# Shaping a nanobody against a 3-dehydroquinate synthase domain protein

Our target is a 3-dehydroquinate synthase C-terminal domain-containing protein from an Omnitrophica bacterium, and the chain we use may be just one domain of it. The site is a largely helical surface that also takes in a short loop and the end of the chain.

The target sequence: MTKCAEIKAEIVEKDELDNKGLRAILNFGHTIGHAVESAMDYVDISHGQAVALGMIAESILAERLNMLSSSALARILNLIISLSILPRSRDIPSCSKIISRLKYDKKATQGELRFVLPVKIGRVRIVDAPSQKIIRESLQEAIRLCTG

The starting nanobody: EVQLVESGGGLVQPGGSLRLSCAASGRIDSSYTMAWFRQAPGQEREFVAGILNKYGLILYADSVRGRFTNSRDNSKNTLYLQMNSLRAEDTAVYYCAAGKILPVRKILRPSEYDYWGQGTLVTVSS

A model of the two together, with the target as the first chain:
Amino acid sequence: MTKCAEIKAEIVEKDELDNKGLRAILNFGHTIGHAVESAMDYVDISHGQAVALGMIAESILAERLNMLSSSALARILNLIISLSILPRSRDIPSCSKIISRLKYDKKATQGELRFVLPVKIGRVRIVDAPSQKIIRESLQEAIRLCTG
Amino acid sequence: EVQLVESGGGLVQPGGSLRLSCAASGRIDSSYTMAWFRQAPGQEREFVAGILNKYGLILYADSVRGRFTNSRDNSKNTLYLQMNSLRAEDTAVYYCAAGKILPVRKILRPSEYDYWGQGTLVTVSS
């Protein structure tokens, strides 16, 4: 928990944001992180590990959507990795199971699935869910980075 | 066949600087993770710094963070280690290594690397 808050604080520092922007930054990593937690059966993964995986996946997604530069992605990933304990592959639910939980959440919110994605160091943007393909590919890559 | 050649080692006083180079063959393209390890006499080989080129991830052992800078020039297929503020405990043979490694935890592990250089000796001494 405190490690995720530290990462978000370092990403946010010195930007002037309205009240909605400040709340959005607190939710960075939570869309996929919640799906990871929701997909857990008997796997012992902490809330902070789930959110860290979510932040990695959502940062990759932002870069693939051309919202985040490759250099900014590198800085964000280096920060998350330096401050977090990443889950091991045996602890991570399958990519398919995580994706199914995102679909379930989308249905439950009447198609209102949204992501809080970084656009640069210290700034995020709320976007509607892009295609499932790019979400899946971004999540798969995040899992590959964490396995081992 | 030798795929990695280190150079730049030598004798330096405490507080001094050295720059190590590792020339990689064309078989070791930009998809390879490259890293520096070091081994002092009687010690196990330990991770110093590594680059996962795909995402620009640069990792450092805690003992060198802030003093060493790891970089890679893909046009010259060369890995560099700029070592500043050198200390006696940095004395070791420094090895360059390359492997197709994506998981962050595996970057620290010597067993994950397919290619190794012969090493270059760094001695930090008055």

Every structure and binding outcome here is computed, with nothing measured. Residues are numbered sequentially along each chain, without an antibody numbering scheme.

Let's get our bearings. In the binder's CDR2, Tyr55 and Leu57 cover a hydrophobic patch that includes target Leu73, Leu77 and Ile81, while binder Lys54 forms a salt bridge with target Glu141. CDR3 runs along target Arg144 to Gly148 and reaches the loop at target Leu86 and Pro87. We compare each mutant with the parent sequence, meaning the best design up to that point.

## CDR3 at the target's tail, CDR2 on the helices

We begin with Arg109Ser, which is expected to be a weaker binder. Binder Arg109 hydrogen-bonds to the backbone of target Gly148, and serine is probably too short to do the same. The mutant cannot be placed reliably, so that remains an inference.

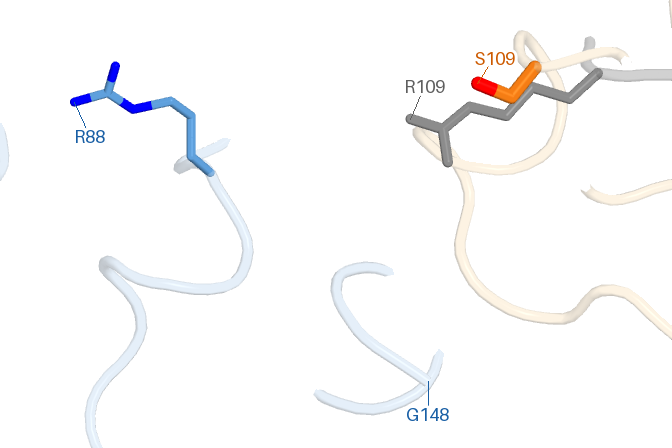
Arg109Ser near target Arg88 and Gly148, with the old side chain in gray, the new one in orange and the target's residues in blue. These views use one predicted model apiece and draw its polar contacts as dashes; only those that persist from model to model count as bonds in the text.

With Val104Ile+Arg105Lys, we expect a much weaker binder. In the parent sequence, Val104 rests against target Ile81, and binder Arg105 hydrogen-bonds to the backbone of target Leu86, Pro87 and Cys146. Both mutations look conservative, but isoleucine adds bulk and lysine lacks arginine's broad array of hydrogen-bond donors. With no dependable model of the complex, either could be responsible.

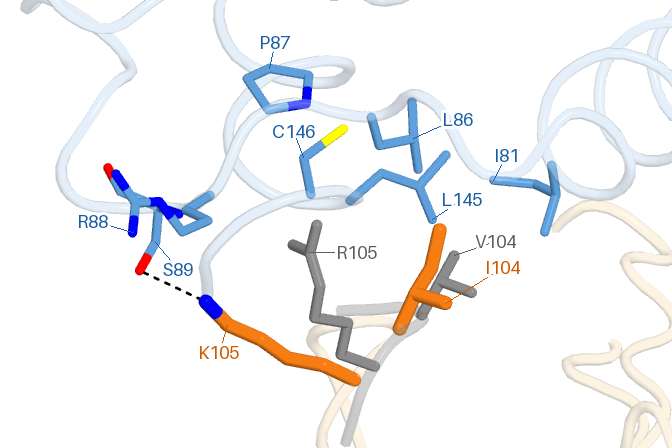
Val104Ile+Arg105Lys among target Ile81, Leu86, Pro87, Leu145 and Cys146.

Gly56Leu+Lys106Asn is also expected to bind much more weakly. The backbone of binder Gly56 hydrogen-bonds to target Asn78, and binder Lys106 lies against target Gly148. Both loops change together and the mutant's placement is uncertain, so we cannot separate the effects.

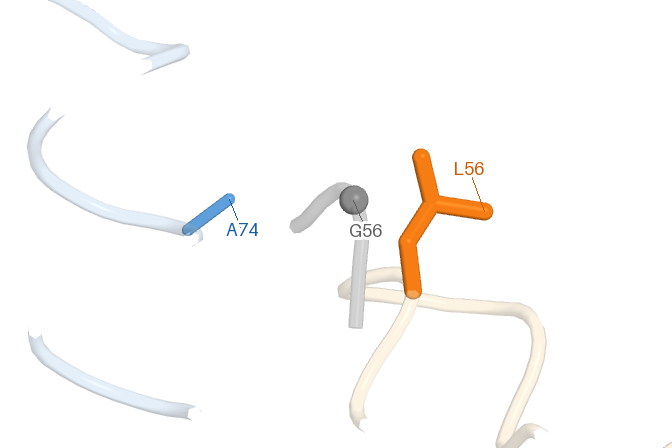
Gly56Leu beside target Ala74.

Now take Arg105Asp alone: the expectation is a much weaker binder. No trustworthy arrangement emerges, but chemistry suggests a reason. Aspartate is short and cannot donate the hydrogen bonds that arginine gives to the target backbone. Removing a positive charge near target Arg88 apparently does not make up for that.

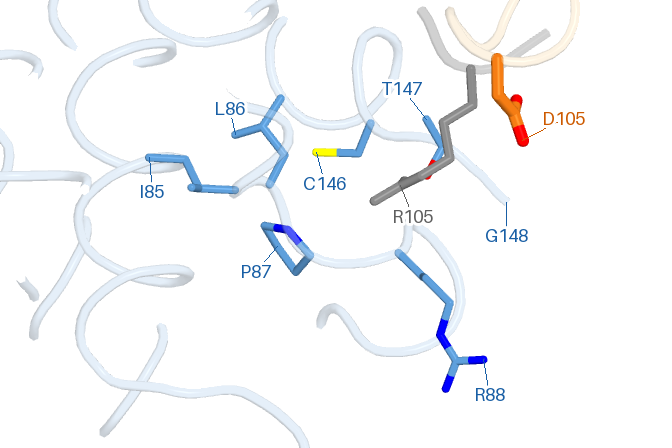
Arg105Asp with target Leu86, Pro87, Arg88 and Cys146.

Leu59Met+Arg105Lys is expected to be a weaker binder. Binder Leu59 only grazes target Ile81, so suspicion falls on the loss of the arginine and its hydrogen bonds. Keeping the charge may not be enough, although lysine is never tested alone and this complex is too uncertain to inspect.

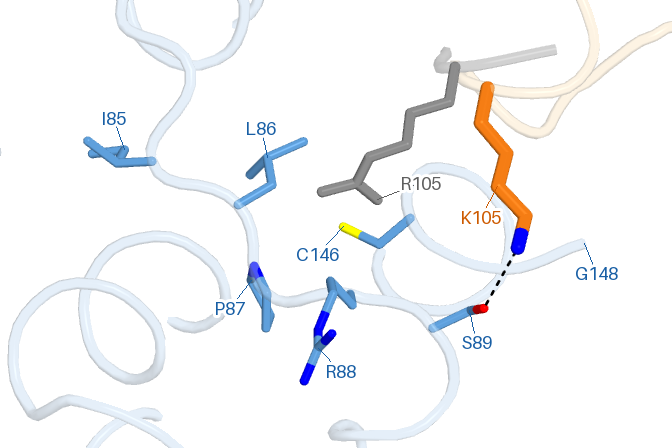
Arg105Lys near target Leu86, Pro87, Arg88, Cys146 and Gly148.

For Leu57Lys+Val104Met, the prediction is a much weaker binder. Binder Leu57 sits against target Leu77, Asn78 and Ile81, and binder Val104 shares that isoleucine. Lysine would bring a charge onto a largely greasy surface, and methionine may not fit valine's space. Without a reliable structure, both explanations stay open.

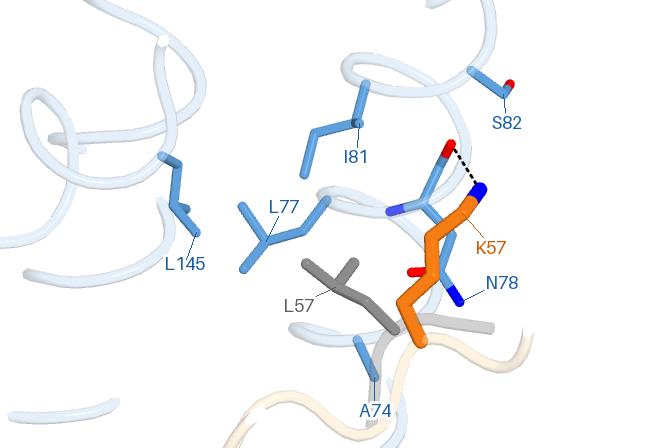
Leu57Lys facing target Ala74, Leu77, Asn78 and Ile81.

## CDR3 along the C-terminal helix

Asn53Leu+Leu102Tyr is expected to be a stronger binder, and it becomes the parent sequence. Binder Tyr102 keeps leucine's contacts with target Arg144 and Leu145, and it also lies against target Glu141 and hydrogen-bonds to it. Meanwhile, target Gly148 gains a contact with binder Pro103 and loses its hydrogen bond from binder Arg109. Position 53 makes no lasting contact before or after, so tyrosine, with a ring for the leucine and a hydroxyl for the acid, is the more visible explanation. Neither mutation is tested alone, though.

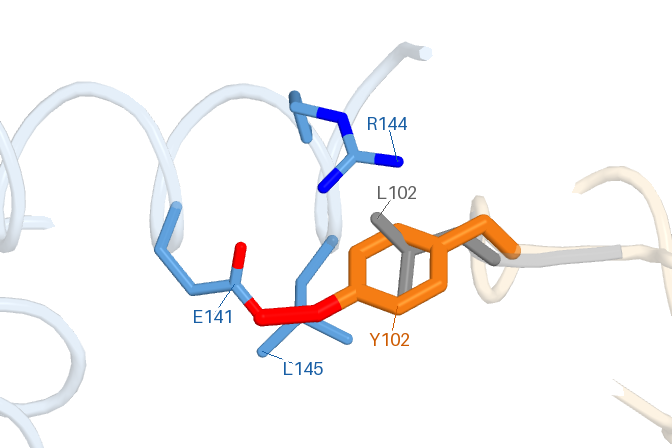
Leu102Tyr against target Glu141, Arg144 and Leu145.

From Pro103Met+Arg105Gln we expect a weaker binder. Methionine keeps proline's contacts with target Thr147 and Gly148 and adds Cys146. Glutamine, however, merely brushes target Cys146, giving up arginine's hydrogen bonds to the backbone of target Leu86 and Pro87. That loss plausibly outweighs the added packing.

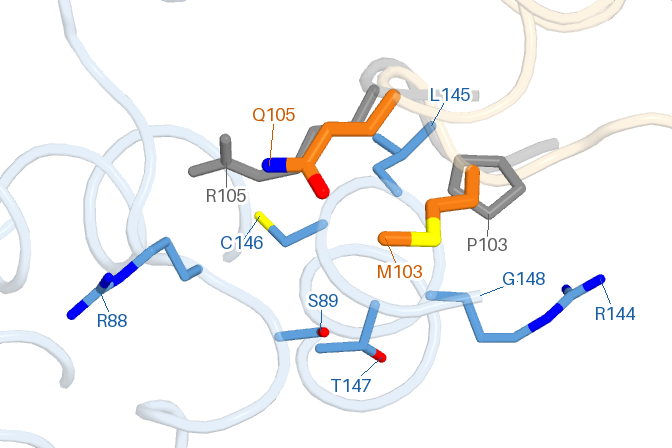
Pro103Met+Arg105Gln with target Arg88, Cys146, Thr147 and Gly148.

Ser111Glu is expected to bind about as well as the parent sequence, which stays in place. Neither side chain engages the target consistently, which probably explains why the new charge matters so little.

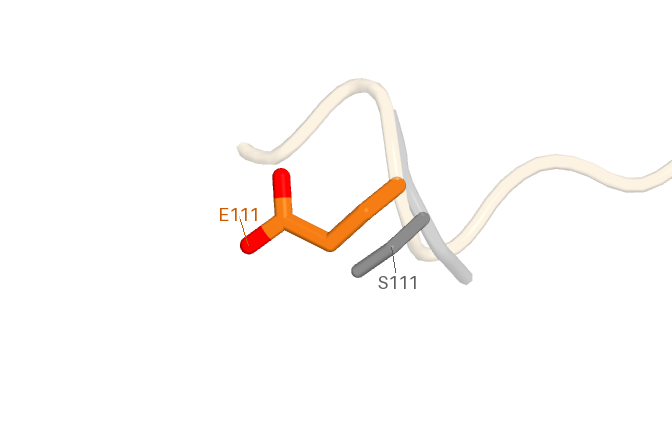
Ser111Glu, with no target residue near enough to be drawn.

Next, Pro103Gly is expected to give a stronger binder, and we carry it forward. Proline rests on target Thr147 and Gly148, whereas glycine only skims the surface. But look at its neighbours: binder Val104 gains contact with target Cys146, and binder Arg105 gains contact with target Thr147 and a backbone-to-backbone hydrogen bond with target Gly148. Removing proline's rigid ring may let the loop settle along the target's tail.

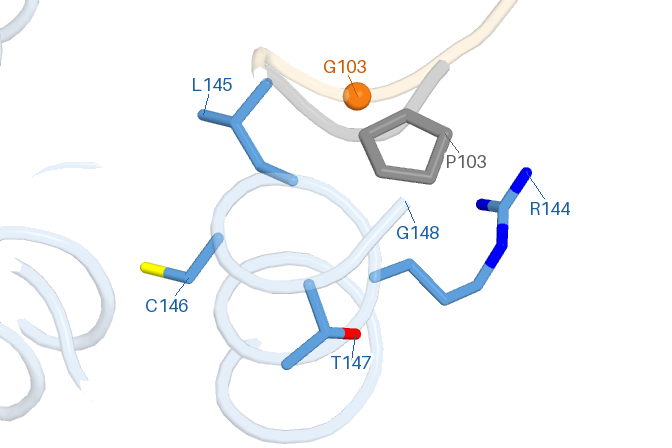
Pro103Gly alongside target Arg144 through Gly148.

Arg105Ser+Lys106Arg comes out as a predicted weaker binder. Serine makes none of arginine's hydrogen bonds, and binder Arg106 still touches target Gly148 but no longer bonds to its backbone. Binder Val104 also loses its packing against target Leu145 and Cys146, although binder Leu57 picks up that leucine. An arginine next door seems to be no substitute for one at 105.

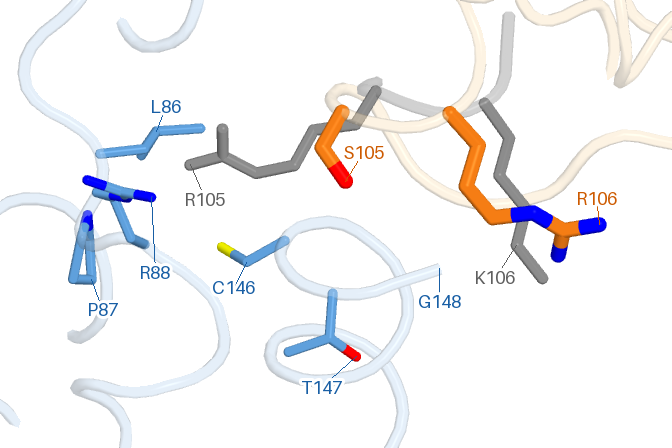
Arg105Ser+Lys106Arg near target Leu86, Pro87, Cys146 and Gly148.

Ser111Glu returns on the current parent sequence, and expected binding is again essentially unchanged. The position still has no persistent partner on the target. Binder Lys54 now comes near the like charge of target Arg64, at no evident cost. We keep the serine.

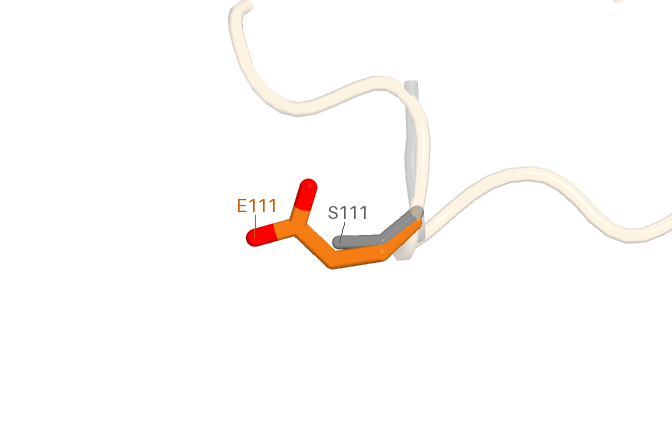
Ser111Glu on the binder, with no target residue within drawing range.

Gly103Ser+Lys106Gly is expected to be a comparable binder, and it is not carried forward. Serine contacts target Leu145 and Thr147 and hydrogen-bonds to the latter's backbone, while binder Gly106 lets go of target Gly148. Binder Arg105 and Arg109 gain contacts with that terminal residue, but binder Tyr102 and Val104 lose packing against target Leu145. The gains and losses may simply cancel.

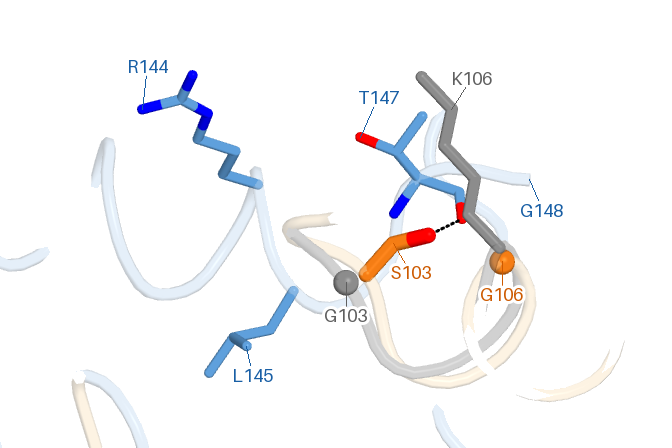
Gly103Ser+Lys106Gly with target Arg144, Leu145, Thr147 and Gly148.

## CDR2 and the patch around target Leu77

Tyr55Lys is expected to be a much weaker binder. Tyrosine lies against target Leu73, Leu77 and Glu141 and hydrogen-bonds to that glutamate. Lysine forms salt bridges with target Glu63 and Glu141 and keeps Leu73, but it loses Leu77 and approaches the positive Arg64. Binder Val104 also slips off target Cys146. The salt bridges apparently cannot pay for the lost packing.

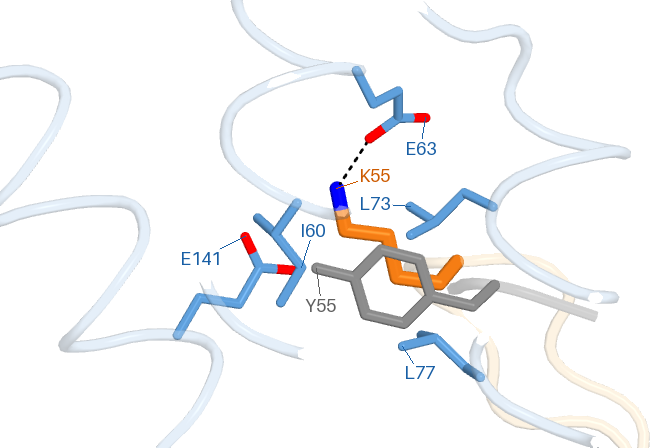
Tyr55Lys among target Glu63, Leu73, Leu77 and Glu141.

With Tyr55Arg+Gly56Trp, we expect a stronger binder, and this becomes the parent sequence. Arginine makes the same salt bridges as lysine and also sits near target Arg64, yet it holds both target Leu73 and Leu77. Its longer, flat-ended side chain may preserve some of the ring's packing. Binder Trp56 makes a backbone hydrogen bond to target Asn78, which glycine by now only brushes. Binder Leu57 and Leu59 gain contacts with target Leu145 and Ile81 respectively, while binder Arg105 loses its bond to target Leu86. The credit belongs to the pair, since neither mutation appears alone.

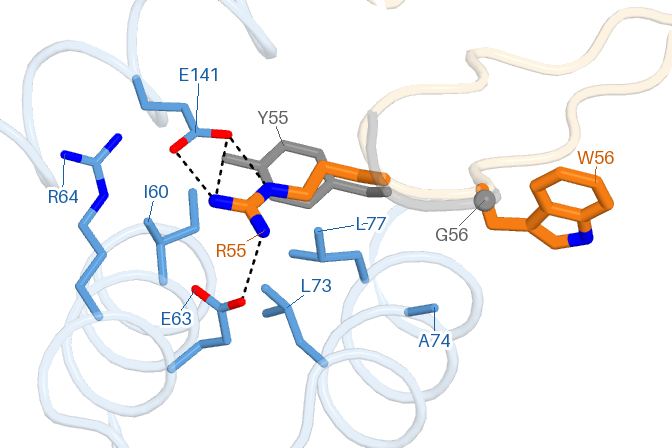
Tyr55Arg+Gly56Trp with target Glu63, Arg64, Leu73, Ala74, Leu77 and Glu141.

Leu52Trp yields what is expected to be a weaker binder. Leucine lightly touches target Leu145, and tryptophan finds no stable contact. Although some packing is gained elsewhere, binder Arg55 loses target Leu77, and binder Trp56 and Leu57 lose their hold on target Asn78. The large ring probably shifts CDR2 out of position.

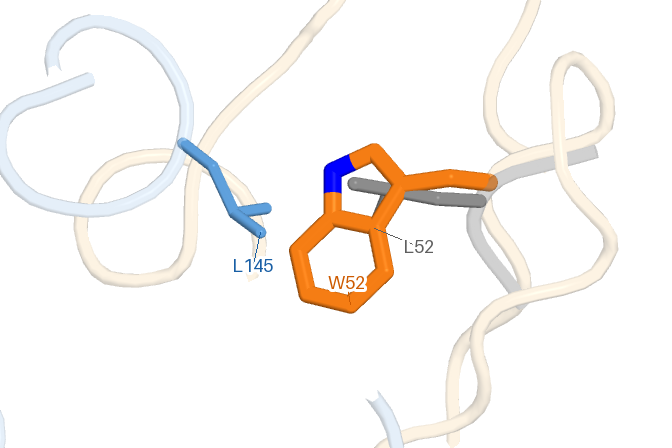
Leu52Trp near target Leu145.

For Lys54Phe, the expectation is a weaker binder. Lysine by now hardly reaches target Glu141, whereas phenylalanine nestles against target Ile60, Leu77, Glu141 and Leu145. Its neighbours seem to pay for this: binder Arg55 and Leu57 both lose target Leu77, and binder Trp56 loses its hydrogen bond to target Asn78. The ring may be competing for a surface the loop already uses.

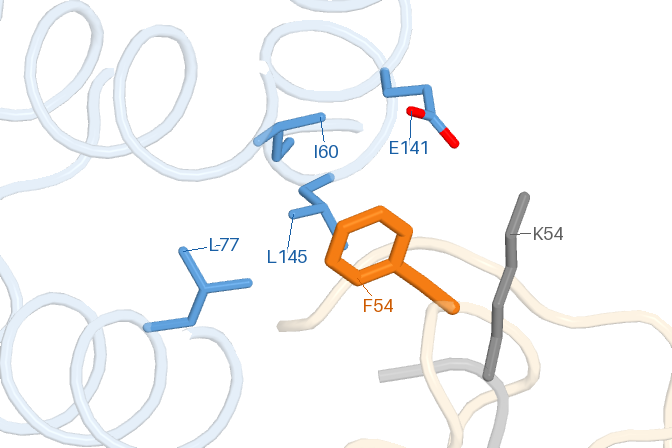
Lys54Phe among target Ile60, Leu77, Glu141 and Leu145.

Arg55Ile is expected to bind more weakly. Isoleucine contacts target Leu145, but gives up the salt bridges to target Glu63 and Glu141 and the packing against Leu73 and Leu77. The bond from binder Trp56 to target Asn78 goes too. A short hydrophobic side chain appears to lack the reach and polarity this position uses.

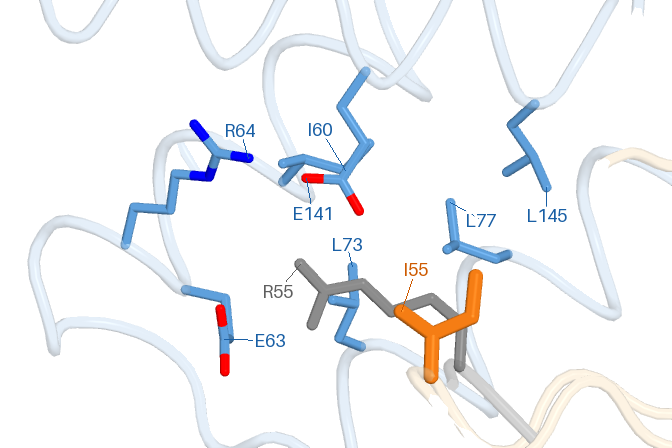
Arg55Ile with target Glu63, Leu73, Leu77, Glu141 and Leu145.

## The whole interface

The best design overall carries Asn53Leu+Tyr55Arg+Gly56Trp+Leu102Tyr+Pro103Gly. It is expected to be a much stronger binder than the starting nanobody, and its interface is predicted with moderate confidence.

Its sequence: EVQLVESGGGLVQPGGSLRLSCAASGRIDSSYTMAWFRQAPGQEREFVAGILLKRWLILYADSVRGRFTNSRDNSKNTLYLQMNSLRAEDTAVYYCAAGKIYGVRKILRPSEYDYWGQGTLVTVSS

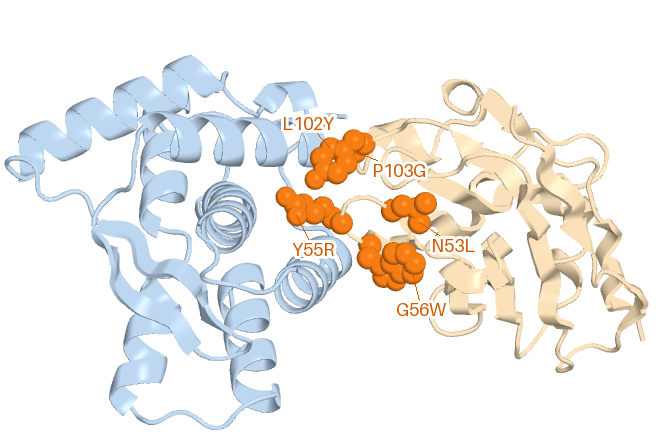
The whole final complex, with the target in pale blue, the binder in pale orange and the side chains that differ from the start as orange spheres.

So what does this target want? In CDR2, the predictions favor arginine at binder position 55, reaching target Glu63 and Glu141 while covering Leu73 and Leu77, in company with tryptophan at binder position 56. The favored design also keeps binder Leu57 and Leu59 against target Ile81, and offers target Asn78 backbone hydrogen bonds from binder positions 56 and 58.

In CDR3, the predictions favor Tyr102 beside target Glu141, tested only together with binder Leu53, and glycine over proline at 103. They keep a compact Val104 against target Ile81 and Leu145, with the binder backbone from 104 to 106 bonding to the target's tail. Binder Arg105 supplies hydrogen bonds to the target backbone, and every mutant replacing it is expected to be weaker.

The predictions argue against lysine or isoleucine at binder position 55, tryptophan at 52 and phenylalanine at 54. More broadly, they favor mutations that help the neighbouring residues settle onto the target, and disfavor new contacts won at those neighbours' expense.